A surface crowded with lysine and arginine, yet interrupted by exposed hydrophobic side chains, poses two problems for a binder: placing negative charge where it can pair, and covering the nonpolar ground in between. The target here was such a protein, the ribonuclease P protein component of an Omnitrophica bacterium. All structures and effects described came from computational prediction and may not reflect real binding.

Target sequence: MQFKKGRAVSIRSRKEIEKIIQESKKYRTNNFLVSVRRNNSEEMRYAIVIPKKKIKKAVPRSRLRRLLREALFTRSLKLKGNDILCLVIRPLDVKGLDFQDVYRELNVVLDKIGNSN

Starting binder: DDDDDLMDELLDLIDEADEAMEKNQKNGEDDEEFNAIWTKIWRKIIQLAFSGDDDDDGAFDIDFFDD

Co-folded model of the target and the binder:
Amino acid sequence: MQFKKGRAVSIRSRKEIEKIIQESKKYRTNNFLVSVRRNNSEEMRYAIVIPKKKIKKAVPRSRLRRLLREALFTRSLKLKGNDILCLVIRPLDVKGLDFQDVYRELNVVLDKIGNSN
Amino acid sequence: DDDDDLMDELLDLIDEADEAMEKNQKNGEDDEEFNAIWTKIWRKIIQLAFSGDDDDDGAFDIDFFDD
Repeated sequence: MQFKKGRAVSIRSRKEIEKIIQESKKYRTNNFLVSVRRNNSEEMRYAIVIPKKKIKKAVPRSRLRRLLREALFTRSLKLKGNDILCLVIRPLDVKGLDFQDVYRELNVVLDKIGNSN
Repeated sequence: DDDDDLMDELLDLIDEADEAMEKNQKNGEDDEEFNAIWTKIWRKIIQLAFSGDDDDDGAFDIDFFDD
């Protein structure tokens, strides 16, 4: 039986993002800052933020963004009911980076979210 | 450029927060100081991302995913 990923809905409103930042718990990994808040829906909502100074070329930024999105979507069923903001805070050598590297690092934080219900 | 200066200032703030946390050996749990530091940094990022003074060539690449 195939594992079913939950639907994820992006976070678009500036006011909503600022409210999430105010009310969220913050988690830090080597390369990411993750802000998490319970929402009132049955879906995971998320935003990915990459400073251009940390990763200056557009293609690596797009690849890192896709890796992060896929990592969140892989956990989306367990992350239902949470707003997640993910900031890249360090330069990364995206060229040698694969999905498992990103997923493993994010899971340190994402496991804490699932356990603290 | 003025946007580059603000971005450099923000990245310096992030590095200073990391150094302060390393010195204090913070765990990143329900620590109010950790939460306050990173809340300030997030707010500055959002202010810069949504300024809207210029075109959308800002200092940040923010992805909001809509279906």

The binder, an acidic 67-residue miniprotein, presented two helices and a short strand to the target. Each mutant was compared with the template, meaning the best design up to that point.

Swapping Phe50 to Tyr and Asp67 to Glu left predicted binding about where it was. In the second helix, Tyr50 kept the packing against the target's Arg14 and Ile17 and added a hydrogen bond to its Arg12 backbone. Position 67 made no lasting contact either way. Neither swap was kept.

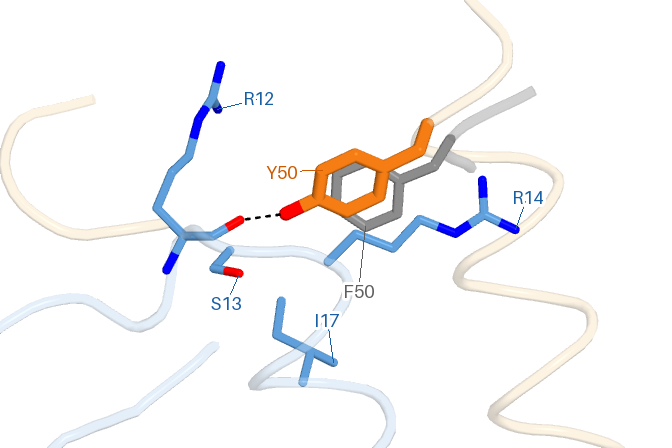
Phe50 to Tyr beside the target's Arg12, Arg14 and Ile17, with the old side chain gray, the new one orange and target residues blue. The close-ups each come from a single predicted structure, whose polar contacts are dashed; only those that persist from model to model count as bonds in the text.

The mutant containing Asp18 to Gln, Asp30 to Val, Phe50 to Tyr and Asp63 to Glu was predicted to bind far more tightly and became the template. On the strand, the longer Glu63 kept the salt bridge to the target's Arg65 and also reached its Arg69 and Tyr46. Val30 traded a salt bridge for packing and a backbone hydrogen bond at the target's Lys26, while Gln18 traded its salt bridges for packing on the target's Ile89 and Arg90. Placement of charge may thus have mattered more than quantity, although no swap could be credited alone.

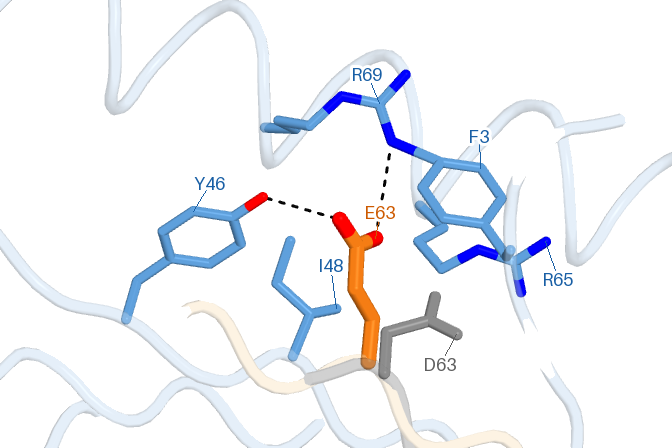
Asp63 to Glu, with the target's Tyr46, Ile48, Arg65 and Arg69.

Together, Gln18 to Asn, Gln25 to Gly and Glu29 to Val were highly unfavorable for predicted binding. In the template, these positions had touched the target's Ile89 and Arg90, its Arg28, and its Tyr27, respectively. The mutant could not be placed reliably on the target, so the cause remained open.

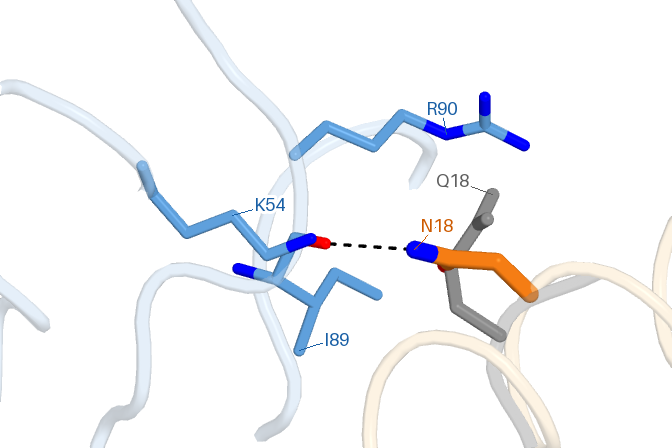
Gln18 to Asn, with the target's Lys54, Ile89 and Arg90.

Incorporating Glu29 to Asp and Asp61 to Glu was expected to reduce affinity sharply. Asp61 had bonded through its backbone to the target's Ile50 and formed salt bridges with its Arg61 and Arg65. No trustworthy complex emerged, although both swaps preserved charge, suggesting that side-chain length mattered at one position or both.

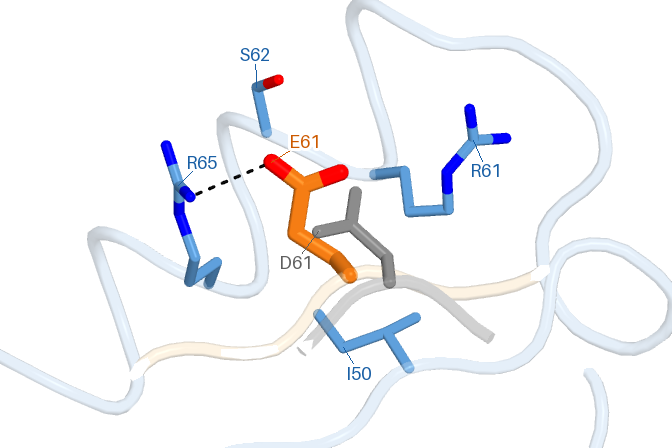
Asp61 to Glu, with the target's Ile50, Arg61 and Arg65.

Introducing Leu11 to Glu, Gln25 to Glu, Tyr50 to Asp and Asp61 to Leu greatly lowered predicted affinity. The binder shifted, Leu61 could not replace the aspartate's salt bridges, and Asp50 only grazed the target's Arg12. Glu11 gained hydrogen bonds to the target's backbone, but extra acids evidently did not guarantee a better fit.

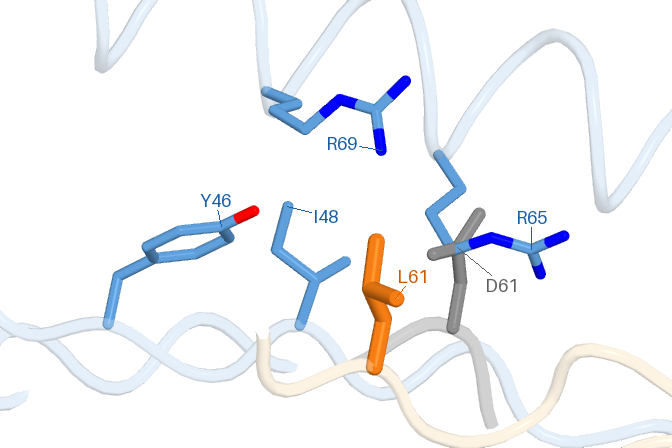
Asp61 to Leu, with the old binder laid onto the new pose near the target's Tyr46, Ile48, Arg65 and Arg69.

Between the template and a mutant with Glu32 to Val and Phe65 to Ser, the better predicted binder was the mutant, which became the template. Just beyond the strand, Ser65 retained the packing on the target's Arg45 and Tyr46 and added a hydrogen bond to the latter's backbone. Position 32 stayed clear of the target, making the serine the likelier contributor.

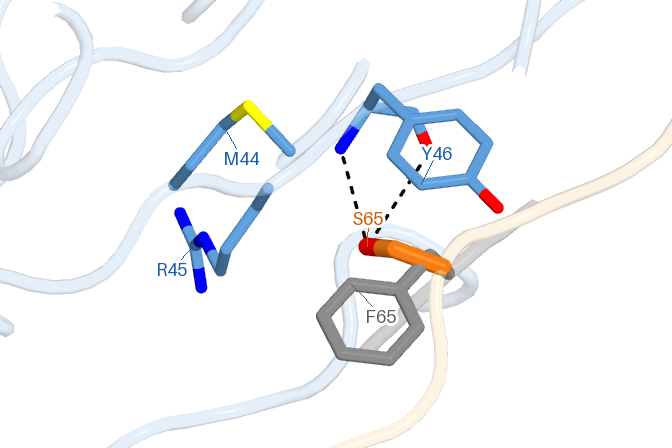
Phe65 to Ser, with the target's Met44, Arg45 and Tyr46.

Swapping Trp42 to Met and Gly58 to Pro pushed predicted binding downward. From the second helix, Trp42 had covered the target's Ile21, Val49, Leu85 and Leu87 and hydrogen bonded to its Ser35. As the binder shifted, Met42 kept only Ile21 of that hydrophobic group, and Pro58 lost the backbone bond to the target's Lys52.

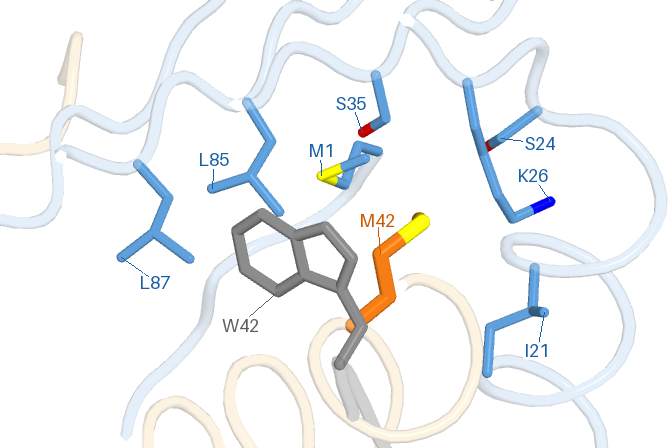
Trp42 to Met, with the target's Ile21, Ser35, Leu85 and Leu87.

The sequence containing Asp15 to Glu, Glu22 to Gln and Asp61 to Gly was predicted to bind much more loosely. No credible placement was found. Gln22 and Gly61 removed charges that had paired with the target's Arg90 and with its Arg61 and Arg65, respectively, a plausible reason for the decline.

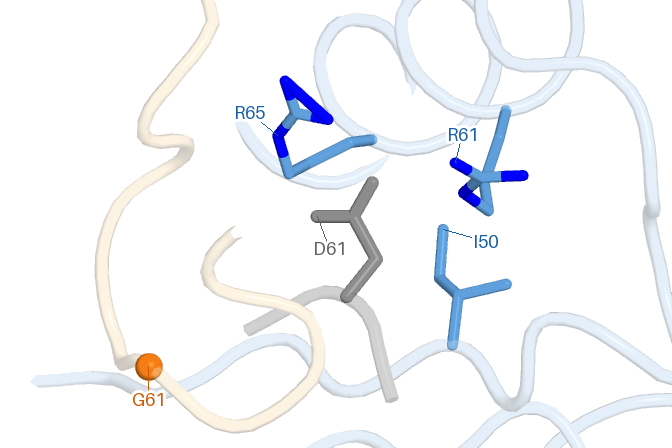
Asp61 to Gly, with the mutant laid onto the earlier pose near the target's Ile50, Arg61 and Arg65.

The combination of Met21 to Leu, Glu29 to Val and Trp42 to Met was strongly unfavorable for modelled binding. The binder shifted again. Leu21 lost a backbone bond to the target's Arg28, Val29 left its Tyr27, and Met42 missed its Val49, Leu85 and Leu87. Any of these might have contributed.

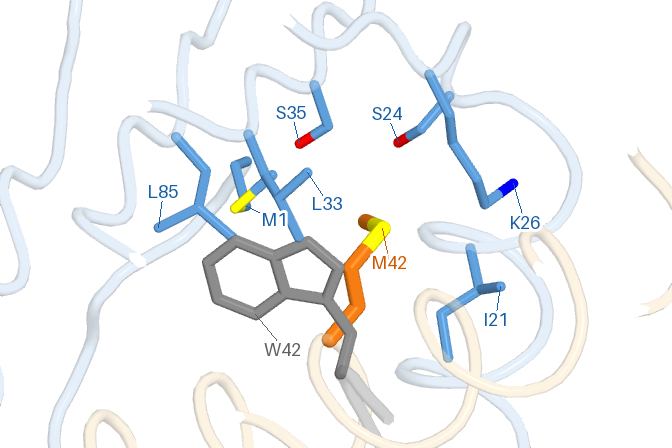
Trp42 to Met, with the target's Ile21, Lys26, Ser35 and Leu85.

Incorporating Gln25 to Thr, Glu29 to Leu and Phe60 to Tyr was not expected to alter affinity appreciably, and the template stayed. Thr25 preserved the backbone bond to the target's Arg28, and Leu29 still lay against its Tyr27. Tyr60 covered the target's Val49 and Pro51 as phenylalanine had, its hydroxyl finding no partner.

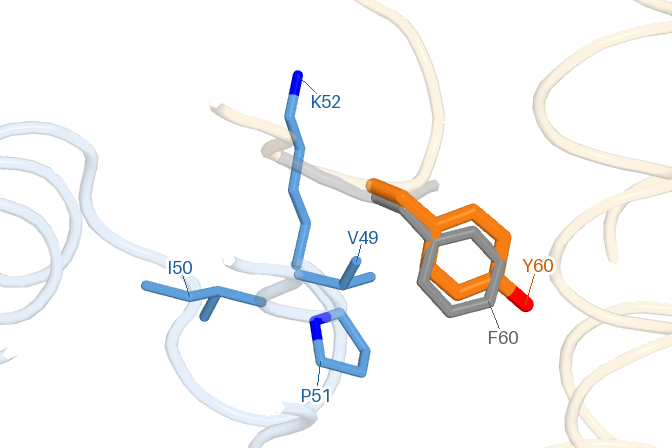
Phe60 to Tyr, with the target's Val49 and Pro51.

Introducing Glu22 to Asp, Gly28 to Leu, Asp56 to Gln and Ser65 to Leu lowered computed affinity steeply. Leu65 gave up the serine's extra hydrogen bond to the target's Tyr46 backbone. Yet Asp22 gained a salt bridge and Leu28 gained packing, so the contacts did not explain a fall this large.

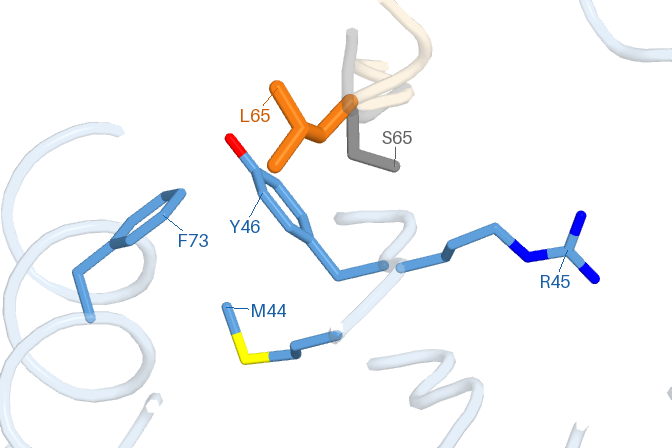
Ser65 to Leu, with the target's Arg45, Tyr46 and Phe73.

When the template was compared with a mutant carrying Leu11 to Met and Gln47 to Arg, the prediction favored the mutant, and both swaps were kept. In the first helix, the longer, flexible Met11 reached the target's Pro51 as well as its Lys53. Arg47, like the glutamine, only brushed the target's Arg14, so improved packing was the more probable explanation.

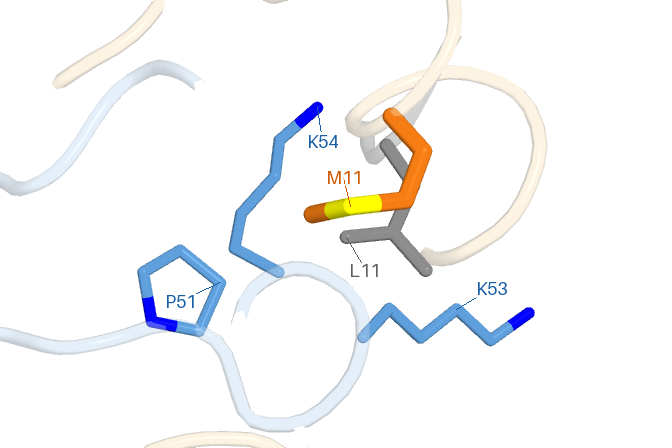
Leu11 to Met, with the target's Pro51, Lys53 and Lys54.

Swapping Gly58 to Pro, Ala59 to Lys and Asp67 to Gln pushed predicted binding upward, giving a new template. Positions 58 and 59 retained their backbone bonds to the target's Lys52, and Gln67 rested on its Arg12 in place of a salt bridge. These contacts did not clearly explain the gain. Proline may have stiffened the loop, though it had also appeared in a weaker mutant.

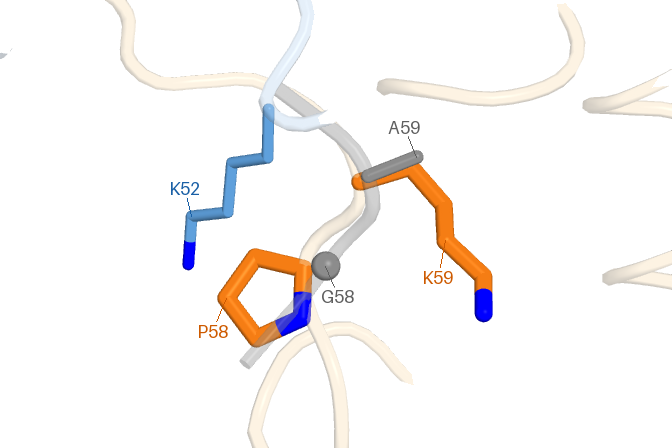
Ala59 to Lys and Gly58 to Pro, with the target's Lys52.

The mutant containing Asp4 to Glu and Trp42 to Met was predicted to bind about as tightly as the template and was not adopted. Position 4 was peripheral. Met42 lacked the hydrogen bond to the target's Ser35 but this time held its Ile21, Leu33, Leu85 and Leu87. Methionine apparently could serve here, depending on the surrounding sequence.

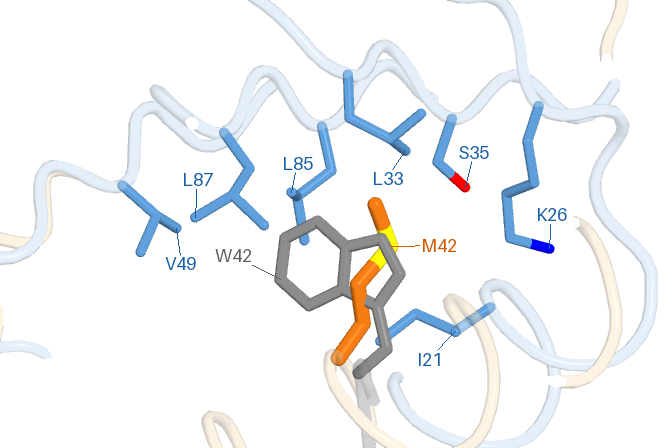
Trp42 to Met, with the target's Ile21, Leu33, Ser35, Leu85 and Leu87.

The pair Glu63 to Lys and Asp66 to Glu was very unfavorable for predicted binding. Lys63 lost the salt bridges to the target's Arg65 and Arg69, which probably repelled it, along with the backbone bond to its Ile48. Glu66 lost the hydrogen bonds that aspartate had made to the target's Ser10 and Ile11.

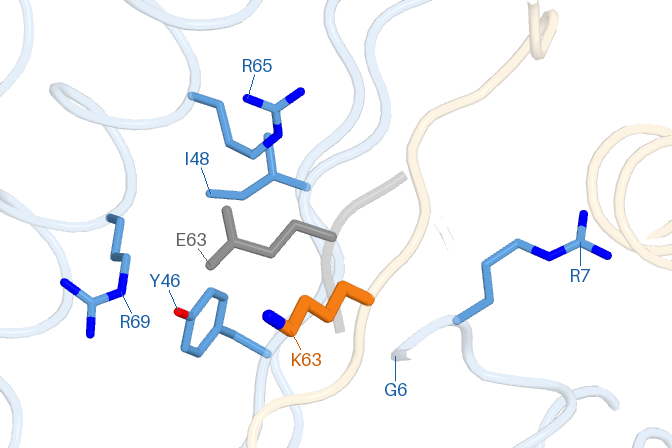
Glu63 to Lys, with the target's Tyr46, Ile48, Arg65 and Arg69.

Incorporating Glu29 to Pro and Ile62 to Val was expected to leave affinity essentially unchanged, so the template stood. Pro29 still touched the target's Tyr27, now with its Lys25 and Lys112, and the smaller Val62 still reached its Val49.

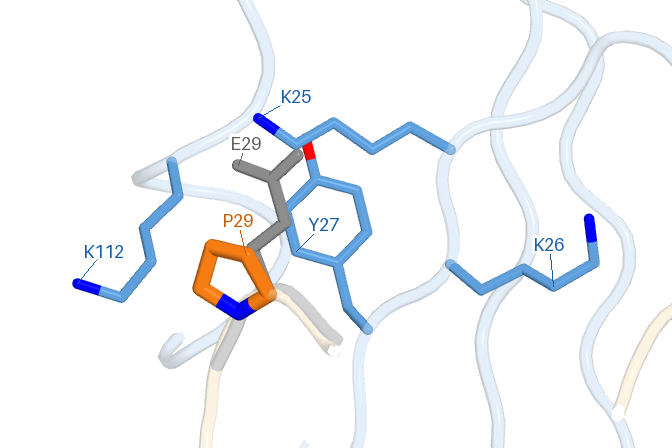
Glu29 to Pro, with the target's Lys25, Tyr27 and Lys112.

Introducing Tyr50 to Val and Ser65 to Asn lowered predicted affinity. Val50 lacked the tyrosine's hydrogen bond to the target's Arg12 backbone, and Asn65 lost both the packing on its Arg45 and the extra bond to its Tyr46. The neighboring Phe64 also lost contacts, so the cost may have spread beyond the swapped positions.

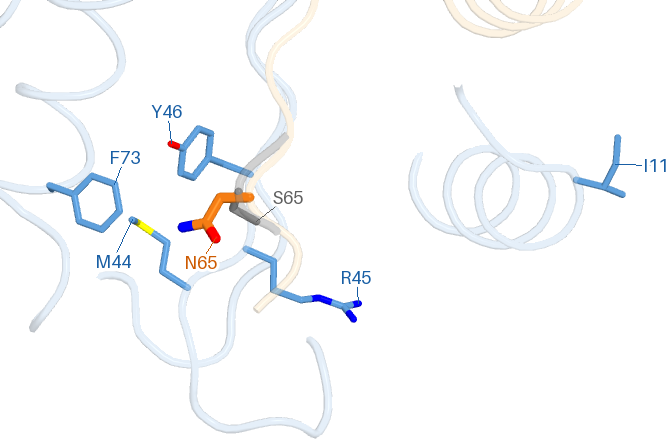
Ser65 to Asn, with the target's Arg45, Tyr46 and Phe73.

The best design overall, predicted to bind far better than the start, was the template completed by Pro58, Lys59 and Gln67. It also carried Met11, Gln18, Val30, Val32, Arg47, Tyr50, Glu63 and Ser65.

Final binder: DDDDDLMDELMDLIDEAQEAMEKNQKNGEVDVEFNAIWTKIWRKIIRLAYSGDDDDDPKFDIEFSDQ

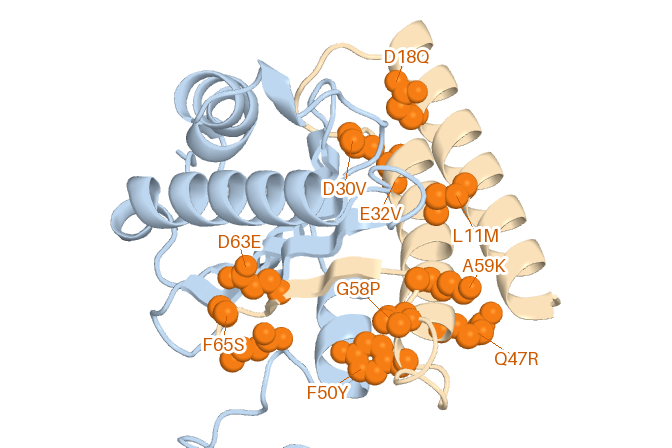
The final complex, with the target pale blue, the binder pale orange and side chains that differ from the start as orange spheres.

For this target, the predictions favored a binder strand paired with the target's Ile48 and Ile50, with Asp61 and Glu63 facing its Arg61, Arg65 and Arg69. Between and beside these acids, hydrophobic positions 60, 62 and 64 covered the target's Val49, Pro51 and Ile11, followed by a small hydroxyl at 65 and aspartate at 66. The helices did best with a large nonpolar residue at 42, most dependably tryptophan, an aromatic at 50, and methionine at 11 against the target's Pro51. In the loop, Val30 paired its backbone with the target's Lys26.

The predictions argued against replacing Asp61, even with glutamate, reversing the charge at 63, enlarging Ser65 or shortening Tyr50, although each of these was tested only alongside other swaps. They favored acids placed to reach particular arginines over negative charge added indiscriminately.